Interviewer: The target is a flavodoxin-like domain-containing protein from Clostridium sp. DL-VIII: MAKSLIAYFSHSGNTEVIANIINDKVKGDLFKIDTVEVYSTNYHEVVEVAKKEKESNSRPKLSTKVEDMSSYNVIYIGFPNWWSTMPMGVFTFLESYDFSDKTIIPFCTHGGGGMGNSQVDIKKLCSKSNVLRGFSISRGSVSMSEEVSRCLQKLGMI

The starting design is a 64-residue minibinder: MKELLEKIYKEIMKEVEYLIKKTNEDDNDLKRKGFENFIKQAKENGIDTDDPIFQYILFYLFYE

Co-folded model of the target and the binder:
Amino acid sequence: MAKSLIAYFSHSGNTEVIANIINDKVKGDLFKIDTVEVYSTNYHEVVEVAKKEKESNSRPKLSTKVEDMSSYNVIYIGFPNWWSTMPMGVFTFLESYDFSDKTIIPFCTHGGGGMGNSQVDIKKLCSKSNVLRGFSISRGSVSMSEEVSRCLQKLGMI
Amino acid sequence: MKELLEKIYKEIMKEVEYLIKKTNEDDNDLKRKGFENFIKQAKENGIDTDDPIFQYILFYLFYE
């Protein structure tokens, strides 16, 4: 039985919902990626901070840690699309562990931009991993559970 | 600005969703092309895409 980690960053809750739906189907372990510095609940502040972090290629420090990454063979990496890629704290997460020989499945929540460049970025960060295409779920999806099932079936995970 | 941009967004997302359902093209490629088309149409309507107000609306519509 493949042991799965569902690791996700979520600011507004959209990605967390999808992470739980995935885990209902794959029965792995949920792990929330959190940063030491908390993002504001003010929308305009988050837009500006996210942009500044991307432009400066920053690596926000994480406040959470996976205890035994070596026990997981399949890693789902979930995040919102921020400025056409992952929030920079997800970059920190991907640089913090050895993902060699693991399967990495990106999943992204968005308003309409899809995954942006995130799959390419993950491939660069995890060059010794089997990084799958992944999938994206629109904030406005009517039936998120069915959409997630369809995407997982397309990838051969269920 | 907002009303115009929301109208453009809705029209583009209708087309993107239609193509996702009716073709074998990669969903993310279709969404990327939709995003590029949105930027193009905003510029054709005289909108300064460096304007912070545009960027807040763009973030809300496509990201998060």

How does it sit?

Designer: The binder's third helix lays Y56 and F59 against a target patch that includes Y43, V47 and W83. Its last residues, F62 to E64, hydrogen-bond to the target loops around N81 and G111, while its first two helices meet the target's glycine-rich stretch from H110 to M115. All structures and outcomes here come from computational prediction, not measurement.

Interviewer: What do K31Y and R32M in the second helix do?

Designer: Predicted affinity is far higher, and both are kept. Y31 gives up lysine's hydrogen bond to target S136 but lies against target G112 as well as H110 and G114, while M32 grazes the same loop. Glycines leave backbone exposed, which may suit a flat ring, though either replacement could be responsible.

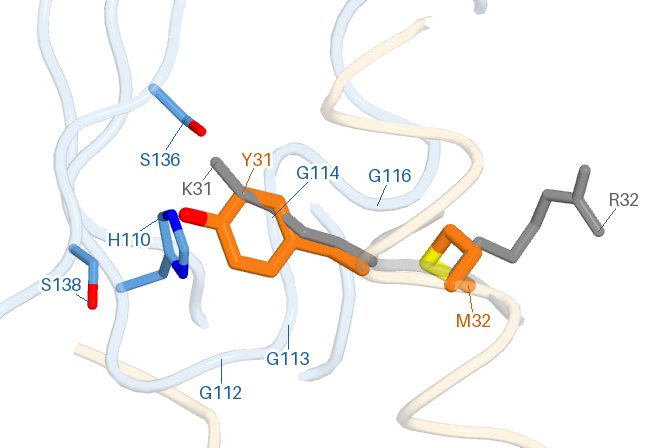
K31Y and R32M near target H110, G112 and G114, with old side chains gray, new ones orange and target residues blue. These views use one predicted model apiece and draw its polar contacts as dashes; the discussion ignores those that don't recur across predictions.

Interviewer: And E17T, in the first helix, with Y31I?

Designer: That mutant ranks far lower than the best design so far. I31 touches target H110 but misses the glycines, consistent with a branched side chain covering the loop poorly. T17 also loses a faint contact with target S138.

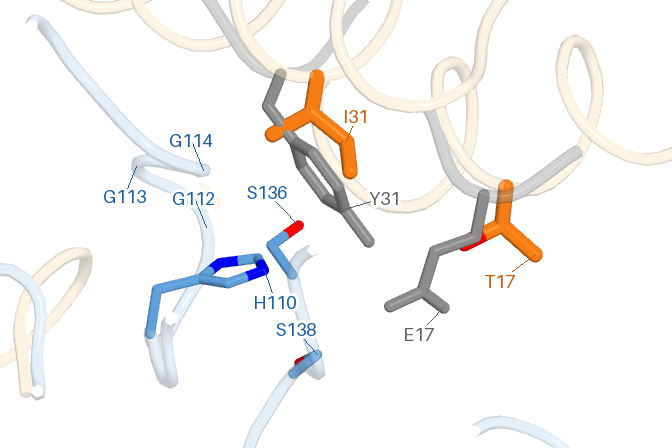
Y31I and E17T beside target H110, G112, G114 and S138.

Interviewer: What about D26E and P52K?

Designer: The pair is predicted to boost binding and is carried forward. In the loop before the second helix, the longer E26 keeps the salt bridge to target R133 and now rests against it. In the third helix, K52 pairs with target E48, where proline had no steady partner. Both plausibly help.

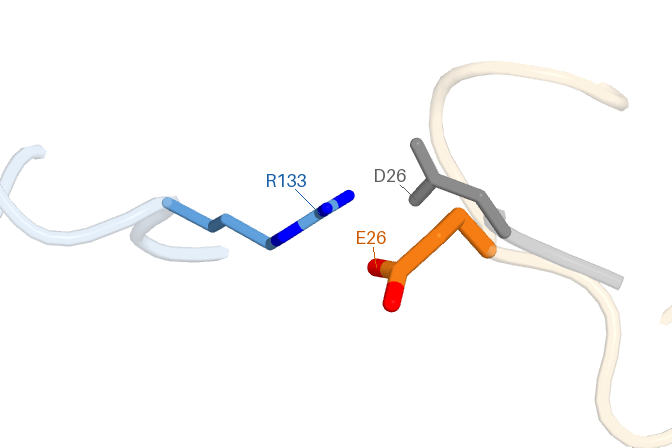
D26E beside target R133.

Interviewer: How do Y9K and Q55E fare?

Designer: They rank far worse, and the binder sits differently. Position 9, in the first helix, loses its hydrogen bond to the backbone of target G111. Position 55, in the third, leaves target K51 and W83 for H44. With the whole pose changed, blame is hard to assign.

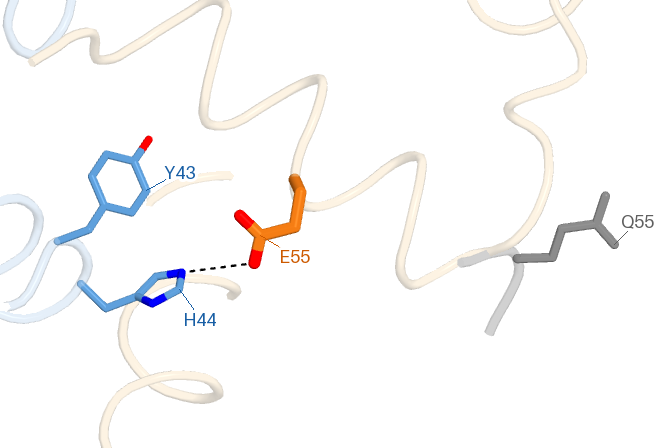
Q55E near target Y43 and H44, with the earlier binder overlaid on the mutant's pose.

Interviewer: What happens with Y31L and F59V?

Designer: Predicted affinity is far lower. Gone are the ring on the target's glycine loop and the ring against its Y43, V47, W82 and W83. Lost packing is a reasonable guess, but the mutant cannot be placed reliably enough to read its contacts.

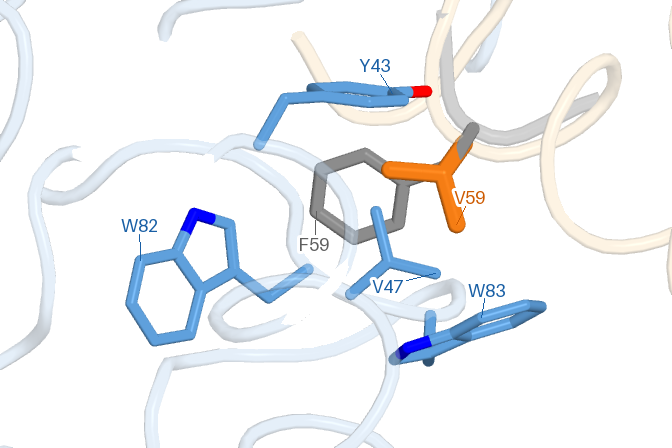
F59V overlaid on the earlier design's pose, with target Y43, V47, W82 and W83.

Interviewer: And D27E with F59P?

Designer: This mutant is predicted to bind far worse. P59 retains target V47 and W83 but loses Y43 and W82, and proline may distort the third helix. In the second helix, E27 brings a negative charge near target E147, which could add repulsion.

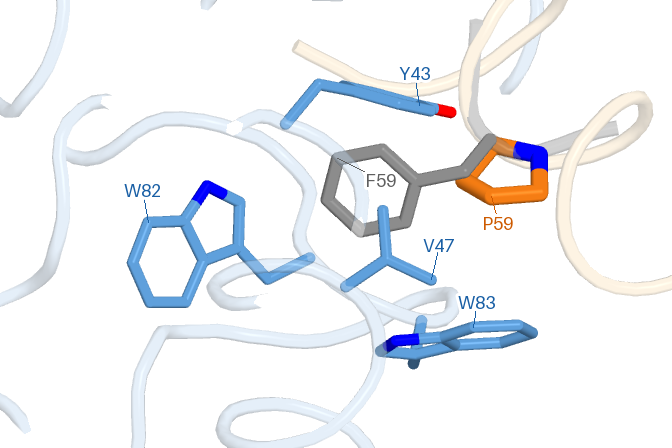
F59P among target Y43, V47, W82 and W83.

Interviewer: What about Y60H and F62W, at the end of the third helix?

Designer: They rank lower. Both positions keep their backbone hydrogen bonds, but W62 no longer lies against target G113, and binder E64 loses its packing with target S12. The bulkier ring may fit the glycine loop less closely.

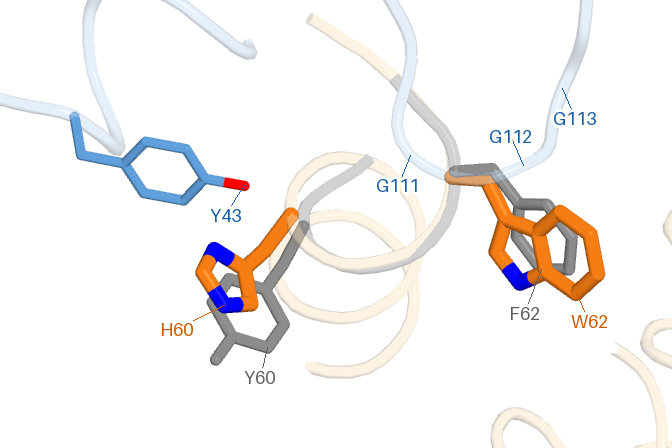
F62W and Y60H with target Y43 and G111 to G113.

Interviewer: What do the loop replacements E26K and Y63R do?

Designer: They are predicted to diminish binding greatly. R63 loses tyrosine's packing against target N81, W83 and S84, along with the hydrogen bond to S84. K26 trades target R133 for a salt bridge to E147. A flexible, charged arginine seems a poor substitute for the ring, though the effects aren't separated.

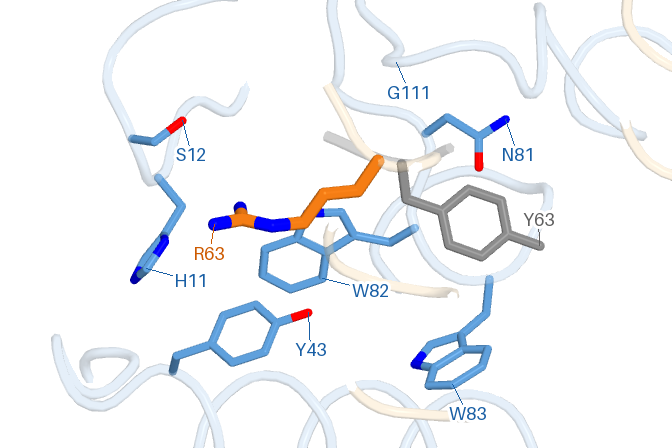
Y63R near target N81, W82, W83 and G111.

Interviewer: And Q55E with Y60A?

Designer: This ranks higher and becomes the best design so far. E55 turns a hydrogen bond with target K51 into a salt bridge, still resting against K51 and W83. Position 60 bonds to target Y43 and R139 through its backbone, which alanine also supplies. That points to Y9K, or its pairing with Q55E, as the earlier problem.

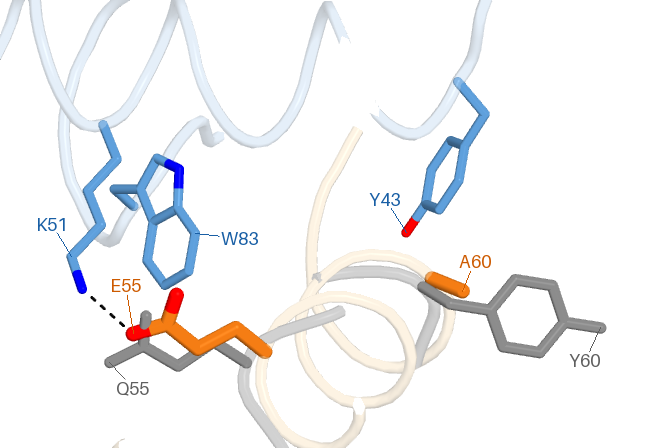
Q55E and Y60A with target Y43, K51 and W83.

Interviewer: How about E55L and F59Y?

Designer: Predicted affinity is lower. Y59 keeps phenylalanine's contacts and adds a hydrogen bond to target W82, but L55 cannot pair with target K51, and binder Y63 loses its bond to target S84. An added hydrogen bond need not mean a net gain.

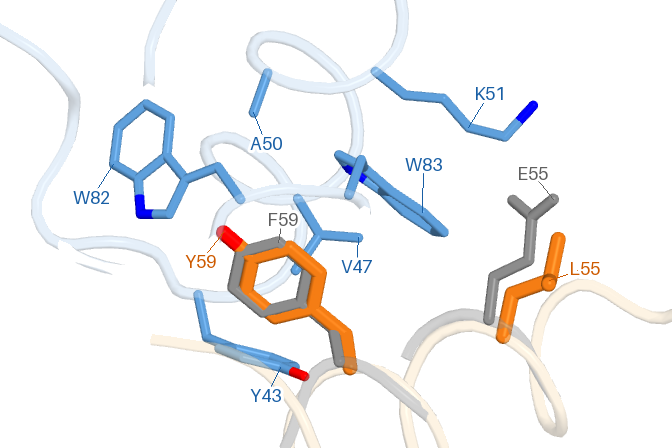
F59Y and E55L beside target K51, W82 and W83.

Interviewer: What comes of D27K and F59M?

Designer: The mutant ranks far worse. K27 turns an unfavorable approach to target E147 into a salt bridge, but surrenders the one D27 now makes with target R150. M59 loses target W82, and binder E64 shifts its contacts. Either replacement could be costly.

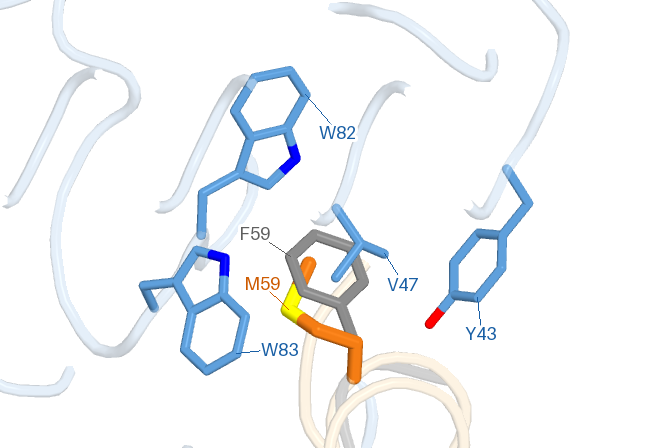
F59M among target Y43, V47, W82 and W83.

Interviewer: And E55L with E64D, at the binder's C-terminus?

Designer: The ranking is about the same, so neither is kept. L55 still touches target K51 and W83, without the salt bridge. The shorter D64 loses target W82 but hydrogen-bonds to S12, N14 and T109. Either the bridge is dispensable or aspartate compensates.

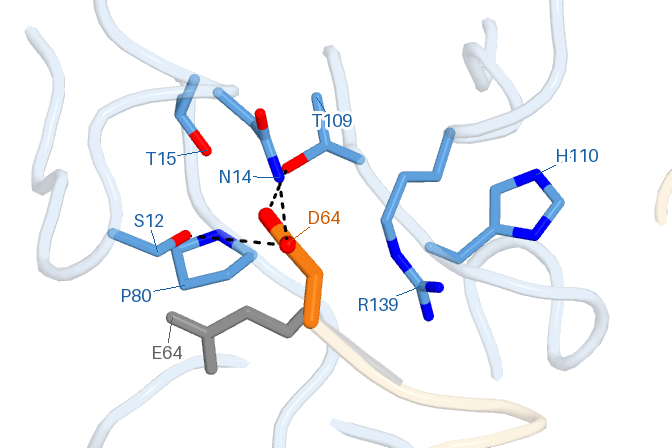
E64D with target S12, N14, P80 and T109.

Interviewer: What about E55Q and F59L?

Designer: They are predicted to bind far worse. Q55 removes the charge facing target K51, and L59 removes the ring facing target W82 and W83. Glutamine served in earlier designs, so suspicion falls on leucine, but no dependable pose shows why.

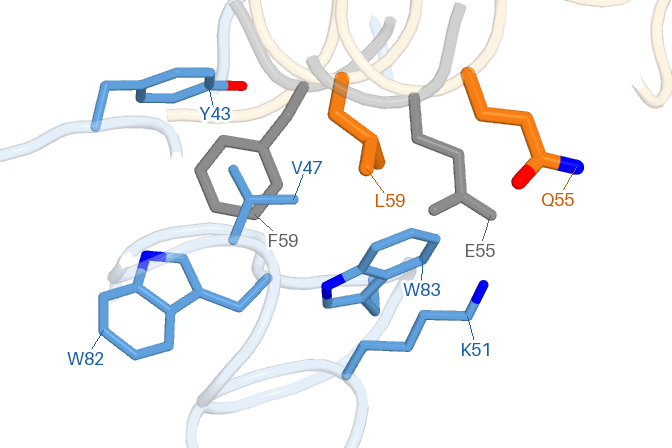
F59L and E55Q with target Y43, V47, K51, W82 and W83.

Interviewer: How do Y9S and L58I fare?

Designer: Together they rank lower. I58, in the third helix, makes fuller contact with target W83, but S9 loses the bond to target G111. As with Y9K, this suggests that tyrosine's long reach and hydroxyl are useful there.

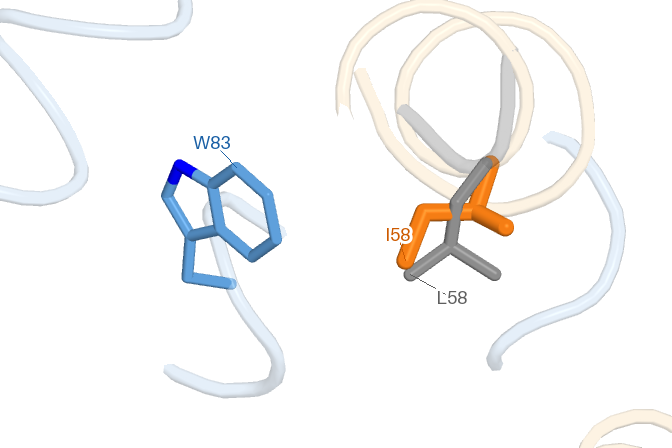
L58I beside target W83.

Interviewer: And Y56M with Y63V?

Designer: Predicted affinity is much lower. M56 loses target V47 and E48, and binder K52 also lets go of E48. V63 touches target N81 and W82 but no longer W83 or S84. Each tyrosine combines broad packing with a hydrogen-bonding hydroxyl, which neither replacement offers.

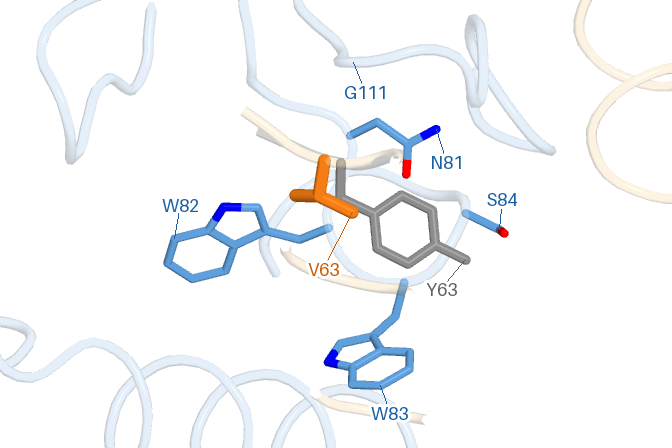
Y63V against target N81 to S84.

Interviewer: What do M13N and E64V do?

Designer: They are predicted to diminish binding. In the first helix, N13 only brushes target G112, where methionine packs. V64 keeps the backbone bond to target N81 but loses those to S12, N14, W82 and T109. A nonpolar side chain probably suits this polar site poorly.

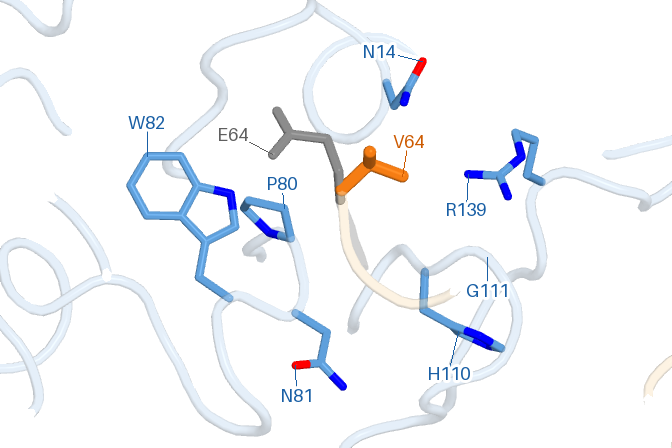
E64V near target N14, N81, W82 and H110.

Interviewer: And M13Q with E64D?

Designer: Predicted affinity is essentially unchanged, and neither is adopted. Q13 also only brushes the glycine loop, but D64 bonds to target S12, N14 and T109 and forms a salt bridge with R139. The contrast suggests that valine was the larger problem in the previous mutant.

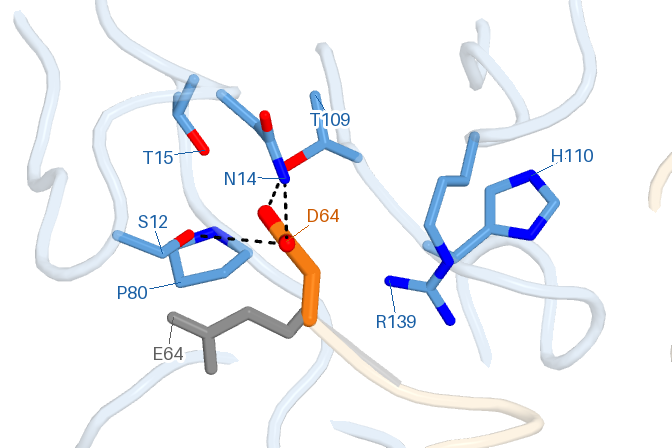
E64D with target S12, N14, T109 and R139.

Interviewer: What about F59A and E64D?

Designer: This ranks about level, so the best design so far stays. A59 touches only target V47, while D64 again bonds to target S12, N14 and T109. The contacts don't explain why this mutant holds up when those with larger replacements at 59 fall back, but the ring cannot be called indispensable.

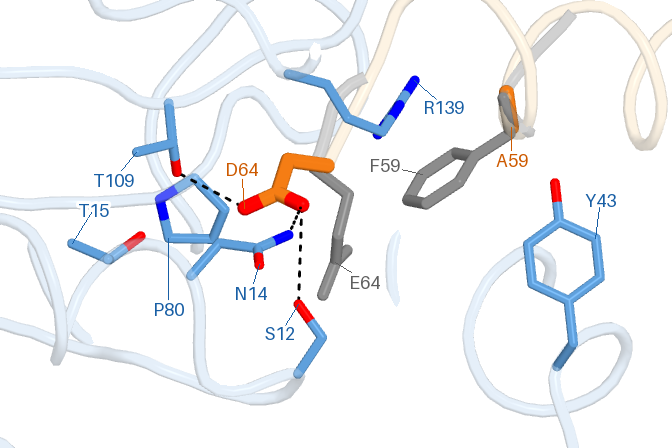
E64D and F59A with target S12, N14, Y43 and T109.

Interviewer: How about E26Y with E64D?

Designer: Predicted binding hardly changes, and neither is kept. Y26 rests against target R133 without a salt bridge, and D64 bonds to target S12 and W82, much as glutamate does. Packing may be enough at position 26.

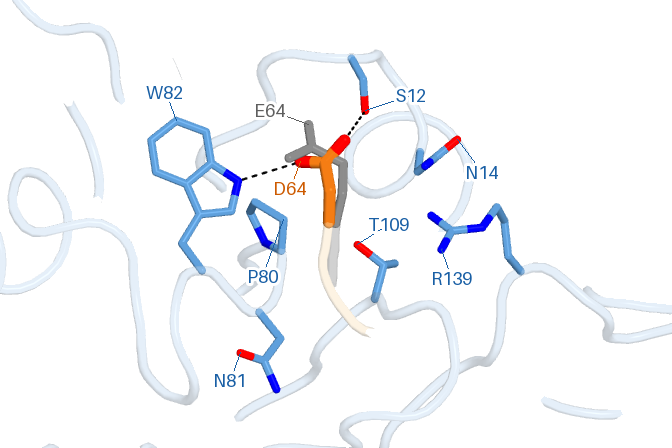
E64D near target S12, N14, N81 and W82.

Interviewer: Which design is best overall?

Designer: The one carrying D26E, K31Y, R32M, P52K, Q55E and Y60A, which ranks far above the start and has a confidently predicted interface: MKELLEKIYKEIMKEVEYLIKKTNEEDNDLYMKGFENFIKQAKENGIDTDDKIFEYILFALFYE

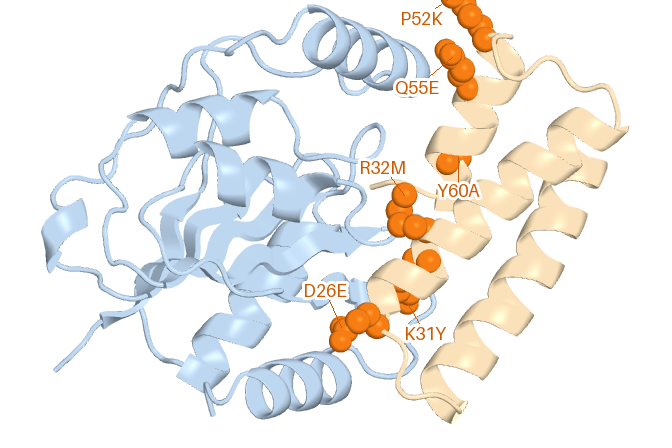
The whole final complex, with the target pale blue, the binder pale orange and side chains that differ from the start as orange spheres.

Interviewer: So what does this target want from a binder?

Designer: Replacements come in pairs, so single-position lessons are inferences. The predictions favor tyrosines at binder positions 9 and 31 against the target's glycine loop, at 56 against its V47 and E48, and at 63 against its W83 and S84. They favor F62 along the glycine loop, and either glutamate or aspartate at 64 in the polar site around target S12. Position 60 bonds through its backbone and can be small. Phenylalanine is the safest choice at 59, although alanine is tolerated alongside D64.

At the edges, the favored design pairs binder E26, K52 and E55 with target R133, E48 and K51, though uncharged packing at 26 or 55 is tolerated with D64. The predictions argue against stripping out the interface tyrosines, enlarging F62, making 64 nonpolar, placing lysine at 26 or 27, or putting valine, leucine, methionine or proline at 59.